The target was a MerR family transcriptional regulator from Alphaproteobacteria.

Target sequence: MIAWQDFLVRARLDAGVLEAWIEAGWLAPQAELGGRGFSEPDLARACLIRDLREDLGVNDEGIPVVLGLLDQVHGLRLALQRLAALLRTLPEPVRRDAIAALREGRAFPGGTS

Starting minibinder: SEKRKKAKKFAKKQLDSYKEAQDEYIDIYKEWIDDIENSDDGESEDNKKDVKFLKSLIKMLKKEFEETKKELREAFDKVFDDN

Structure prediction before any mutation:
Amino acid sequence: MIAWQDFLVRARLDAGVLEAWIEAGWLAPQAELGGRGFSEPDLARACLIRDLREDLGVNDEGIPVVLGLLDQVHGLRLALQRLAALLRTLPEPVRRDAIAALREGRAFPGGTS
Amino acid sequence: SEKRKKAKKFAKKQLDSYKEAQDEYIDIYKEWIDDIENSDDGESEDNKKDVKFLKSLIKMLKKEFEETKKELREAFDKVFDDN
């Protein structure tokens, strides 16, 4: 967990800018520290927003659109990485059971099979 | 422009990272297909179903990447009015 002041230094942000980004919904402080802490992914997001605005010239209306799509890409990448790590550890008999489960689970989850 | 060039480089970096994870995941499925096809009961009906399913997953993952690539490029075009 990254404290507020350390976050400002590491993200190279003024407090006023950070407050404006939180108000805009571009960042959200972690609830665990009473809204005063940030995670390492939060720091990466703040640096990304700064780079989008200052280096790439994305306007403020475009920021939430780009962030939403990048969140989807990042989420998919992490899911694939976690699944790949798990799948590489499966012995062959367990692997075959996993394949069968994946094939059967391909039906819509809400359809009860 | 220089900003559009930087934006394209940034988008490519994000897509390359995603592609890398996807390729690693696809390689696992390819290894599994090879193992099943070389097994003692590689011709069993269940094995054929598993191989066909794994191949369809690979196709779906590749299609999903192309759709993600298109969506990201369109979003960047939308937020830049620069030529």

All structures and effects on binding here were predicted by a model, and nothing was measured at the bench.

## Round 1: Y25W+I36W

In the binder's first helix, Y25 lay against target L80, L83, A84 and L87, and I36 against target R96. With tryptophan at both sites, predicted affinity was far lower, and the starting design remained the incumbent. The variant could not be placed reliably on the target. Added bulk may have spoiled the fit, but neither mutation could be blamed individually.

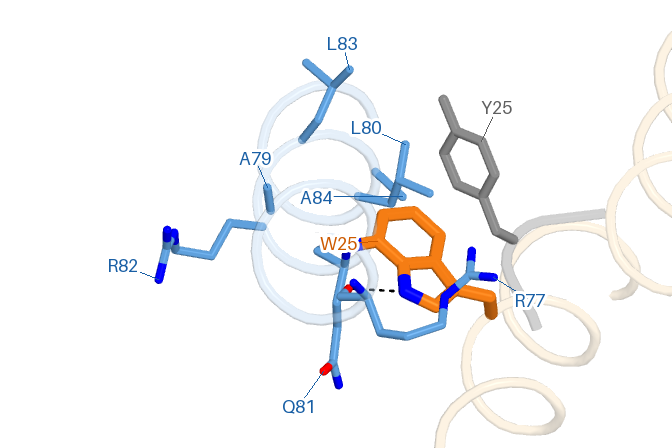
Y25W near target L80, L83 and A84, with the old side chain gray, the new one orange and target residues blue. Throughout, dashed lines are the polar contacts of just the one model drawn; the text follows the consensus of the predictions, so the two can differ.

## Round 2: K49E

Binder K49, in the second helix, rested against target R103. Reversing its charge was predicted to diminish binding sharply, and the mutation was dropped. No dependable bound arrangement emerged. A glutamate might seem a natural partner for arginine, so this contact did not explain the loss.

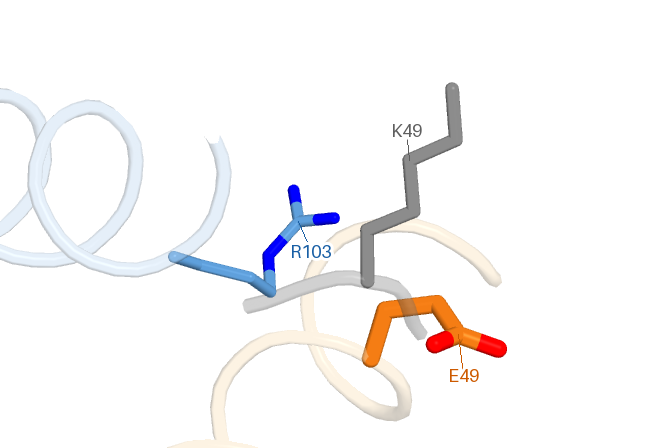
K49E beside target R103.

## Round 3: S17G

Binder S17, in the first helix, only grazed target R77. The modelled interface improved greatly with glycine, and S17G became the incumbent. Contact with R77 stayed marginal. Removing the side chain may have let the helices settle together, though the contacts offered no clear explanation.

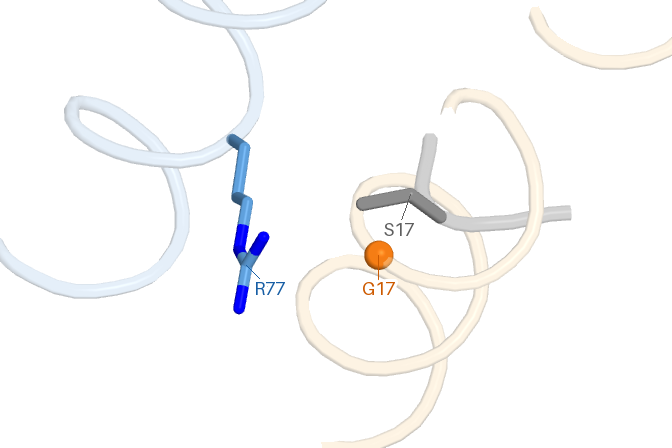
S17G beside target R77.

## Round 4: R73E

Binder R73, in the second helix, had no lasting contact with the target. Predicted affinity was essentially unchanged with glutamate, so the incumbent stood. E73 found no partner either, which probably made the charge here unimportant.

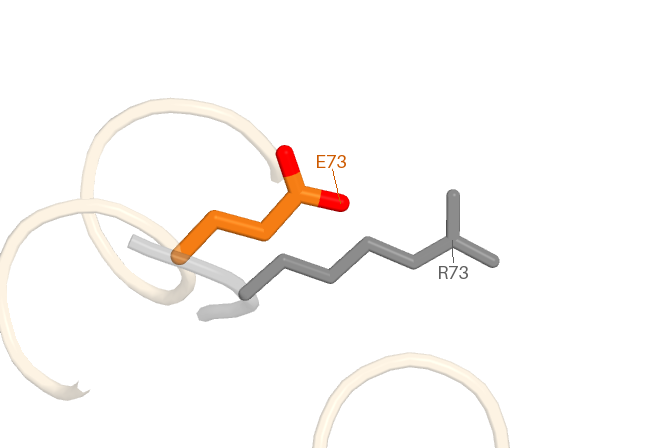
R73E, with no target residue near enough to draw.

## Round 5: V79S

Near the end of the second helix, binder V79 leaned on V58 in a target loop. Serine was predicted to boost binding and joined S17G in the incumbent. S79 still touched V58 and added hydrogen bonds with target N59, including one between backbones. Elsewhere, binder K3 bonded to the backbone of target E54, and several packing contacts shifted. A smaller, unbranched side chain probably let the backbone approach the loop.

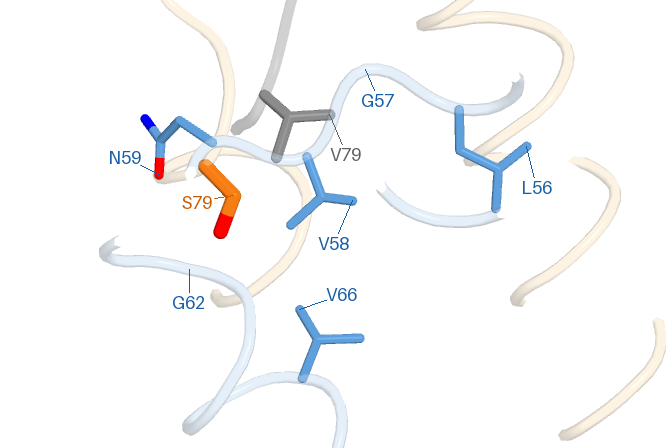
V79S near target V58, N59 and G62.

## Round 6: W32F

Binder W32, in the first helix, nestled among target L87, L90, R95 and I99. With phenylalanine, the modelled interface deteriorated severely, and tryptophan stayed. F32 touched target L87, R88 and R95 but missed L90 and I99, while distant binder D81 lost its hydrogen bond to target N59. Losing the I99 contact, or the side chain's capacity to hydrogen-bond, may have unsettled the binder's placement.

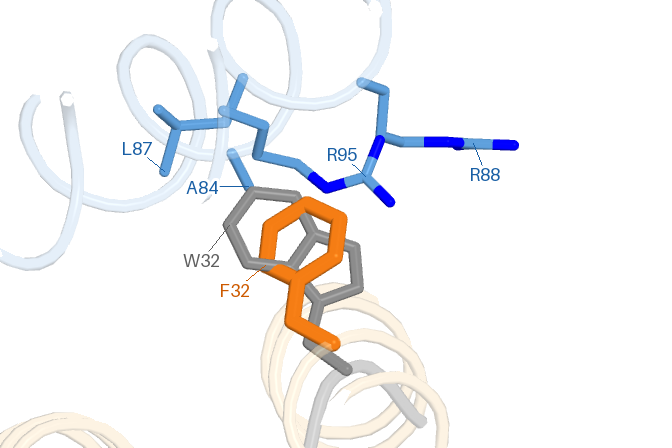
W32F near target L87, R88 and R95, with the old binder overlaid on the new pose.

## Round 7: W32Y

Tyrosine next replaced binder W32 amid target L87, L90, R95 and I99. Predicted binding held about level, leaving the incumbent in place. Y32 kept contact with R95 and I99 and hydrogen-bonded to the L87 backbone, although binder D50 lost its salt bridge to target R96. The hydroxyl, which phenylalanine lacks, plausibly compensated for the smaller ring.

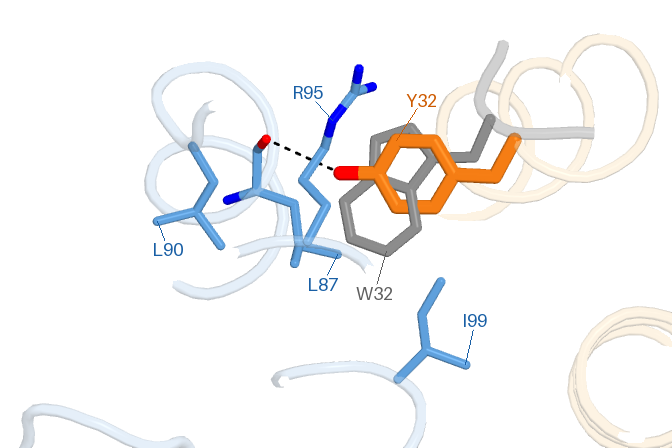
W32Y among target L87, L90, R95 and I99.

## Round 8: W32Q

Glutamine removed the aromatic ring that binder W32 had laid against those same target residues. This made little difference to predicted affinity and was not carried forward. Q32 hydrogen-bonded to target E92 and R95 and still touched I99, while binder D35 lost its salt bridge to R95. Polar bonds could apparently stand in for ring packing at this partly charged patch.

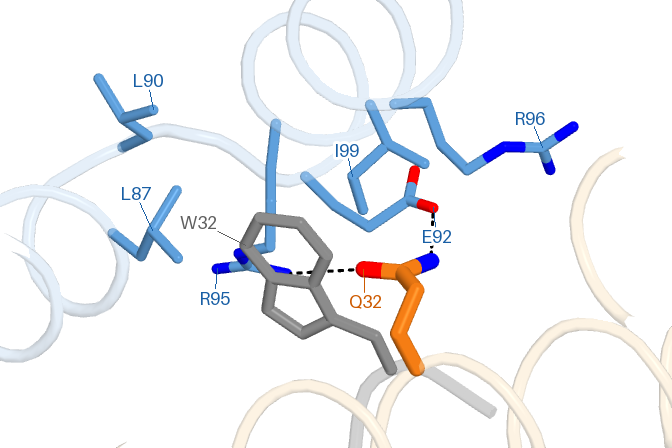
W32Q near target E92, R95 and I99.

## Round 9: Y25V+F80Q

Binder Y25 covered target L80, L83, A84 and L87, while F80, in the binder's tail, touched target G57. Predicted affinity was higher with the pair, and both mutations entered the incumbent. V25 retained the same partners except L87, and Q80 hydrogen-bonded to the backbone of target L56. Compact valine may have suited the hydrophobic helix face, and glutamine the exposed backbone, but their contributions could not be separated.

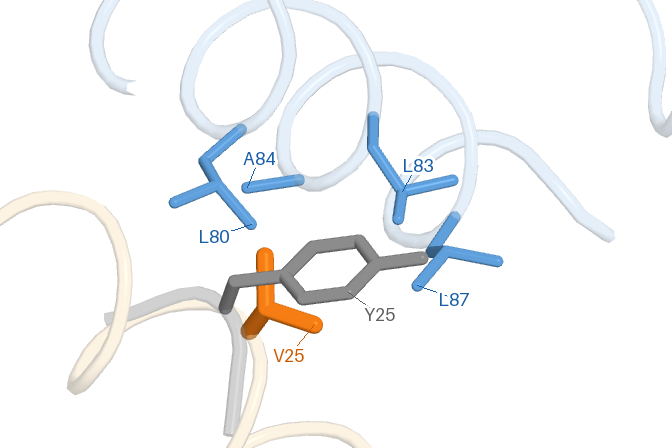
Y25V against target L80, L83, A84 and L87.

## Round 10: D34K

Binder D34, in the first helix, made no persistent contact with the target. Lysine left the modelled interface about as good as before and was not adopted. K34 likewise had no partner, which likely explained the tolerance for either charge.

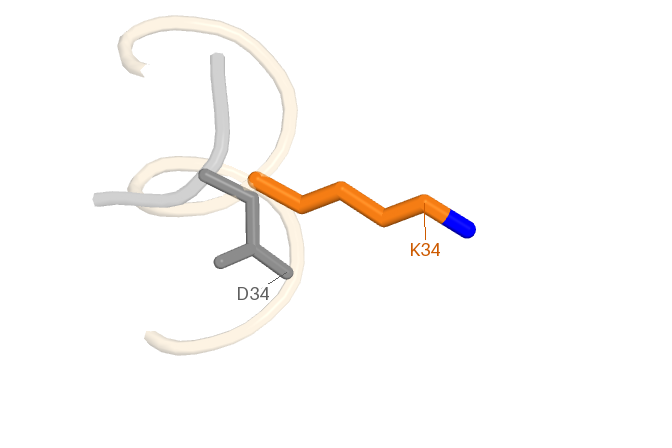
D34K, with no target residue within drawing range.

## Round 11: Y29F

In the first helix, binder Y29 sat against target L87. Removing its hydroxyl was predicted to have little effect on binding, and the incumbent was retained. F29 also met L87, suggesting that the ring supplied this contact.

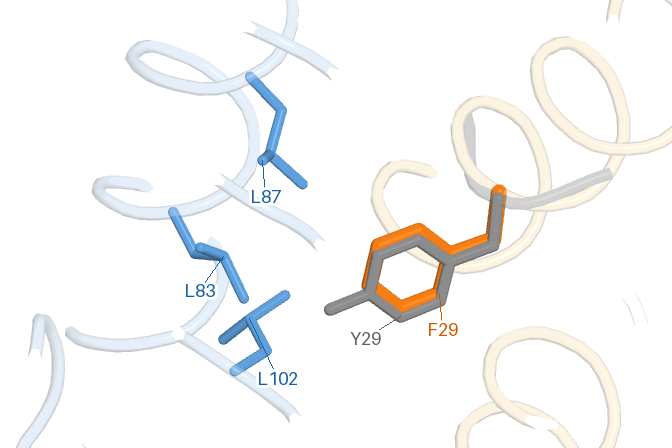
Y29F near target L83, L87 and L102.

## Round 12: S79A

Binder S79 touched target V58 and made backbone hydrogen bonds with target N59. Alanine gave much the same predicted affinity, so serine stayed. A79 preserved those bonds and touched target G62 instead of V58, though binder D81 lost its bond to N59. The earlier gain at this position therefore seemed to come from small size more than from the hydroxyl.

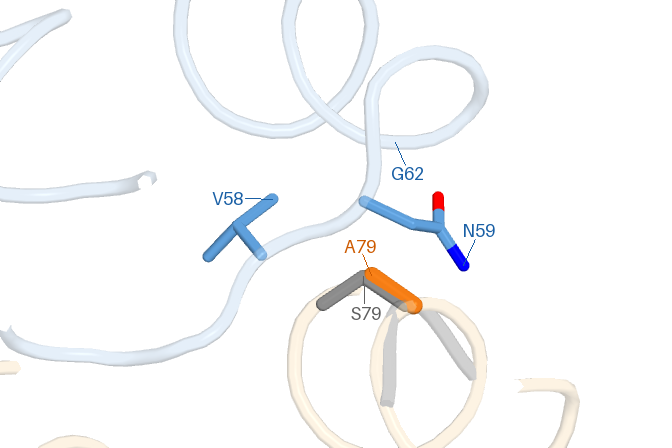
S79A beside target V58, N59 and G62.

## Round 13: A75I

Binder A75, in the second helix, lightly brushed target V65, V66 and L69. Isoleucine was predicted to diminish binding and was set aside. I75 pressed against V65 and V66, but binder K3 lost its hold on target E54, L56 and G57. The larger side chain may have acted as a wedge, gaining local packing at the expense of the wider fit.

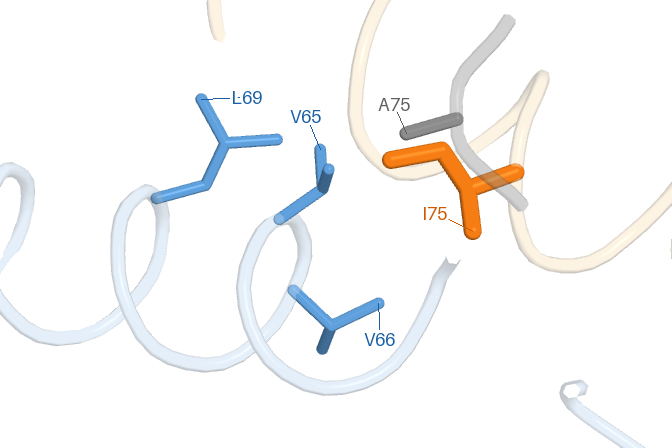
A75I facing target V65, V66 and L69.

## Round 14: I28Y+D46T

Binder I28, in the first helix, contacted target A84, L87 and R88, and binder D46, in the second, made a backbone hydrogen bond with target R96. Predicted affinity hardly moved, and neither mutation was kept. Y28 hydrogen-bonded to the L87 backbone, T46 made no stable contact, and binder W32 came away from target L87 and L90. Gains and losses may have cancelled.

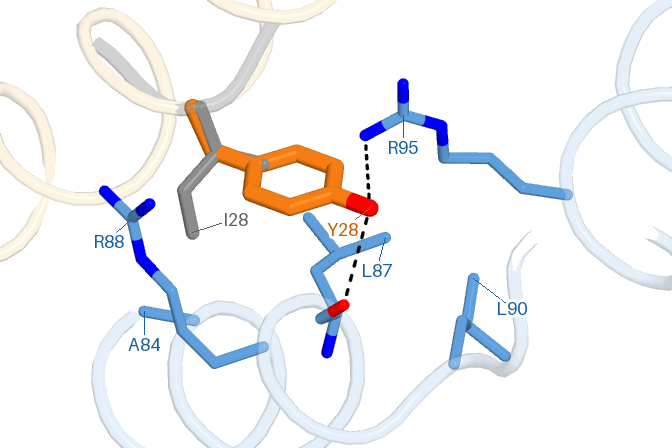
I28Y near target A84, L87 and R88.

## Round 15: D50F

From the second helix, binder D50 formed salt bridges with target R96 and R103 and touched I99. Phenylalanine made predicted affinity much lower, and the incumbent held. F50 lay against I99 and R103, but the salt bridges vanished, as did the hydrogen bond from binder N47 to R96. A neutral ring probably could not replace a negative charge between arginines.

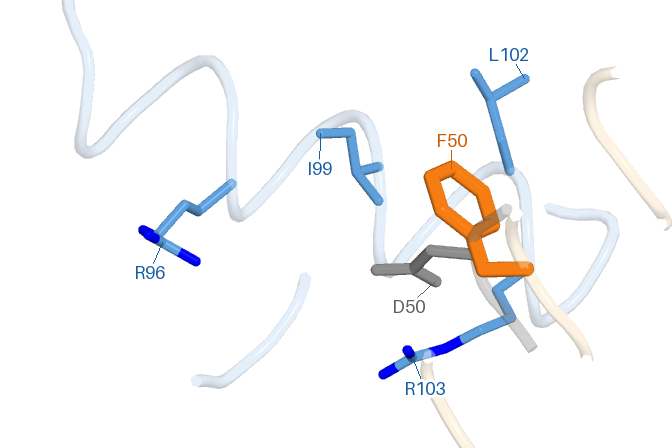
D50F among target R96, I99 and R103.

## Round 16: A21L

Binder A21, in the first helix, abutted target R77 and L80. The modelled interface was comparable with leucine, so alanine remained. L21 also reached target Q81, and binder Q14 gained a hydrogen bond to R77, while binder E24 lost packing against target R88. The site apparently had room for a larger side chain without any net benefit.

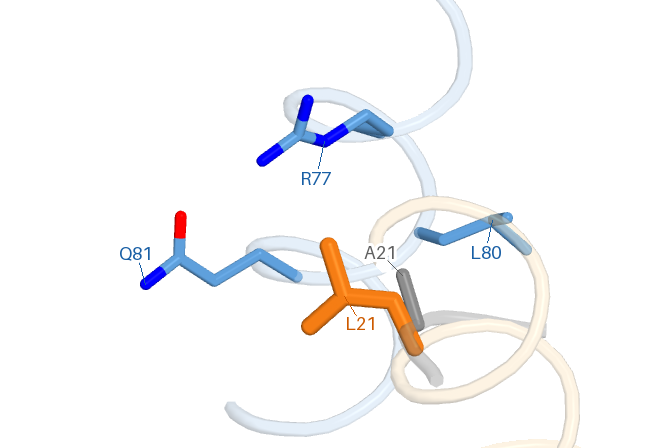
A21L beside target R77, L80 and Q81.

## The design and the target's preferences

The best design carried S17G+Y25V+V79S+F80Q. Its interface was modelled with confidence, and its predicted affinity was far higher than that of the start.

Final sequence: SEKRKKAKKFAKKQLDGYKEAQDEVIDIYKEWIDDIENSDDGESEDNKKDVKFLKSLIKMLKKEFEETKKELREAFDKSQDDN

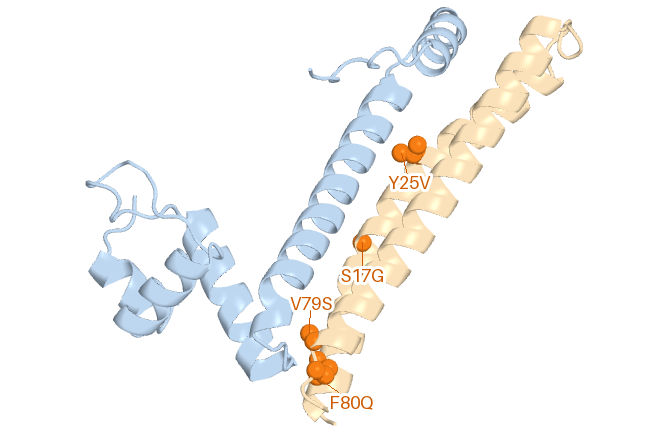
The final complex, with the target pale blue, the binder pale orange and side chains that differ from the start as orange spheres.

The predictions favor a hydrophobic binder face along the target's leucine-rich helices, supplied here by V25, I28 and Y29 together with the unvaried F10, Y18, F53, L54, L72 and F76. At binder position 32, they favor a side chain that reaches target I99 and can hydrogen-bond, as tryptophan, tyrosine and glutamine all can. They also favor keeping binder K49, with acidic D50 between target R96 and R103.

Small residues are preferred at the binder's close approaches: glycine at 17, alanine at 75, and serine or alanine at 79, where the backbone bonds to target N59. Binder V25 and Q80 are supported only as a pair. The predictions argue against phenylalanine at binder position 32 or 50, glutamate at 49, isoleucine at 75, and tryptophans at 25 and 36 together.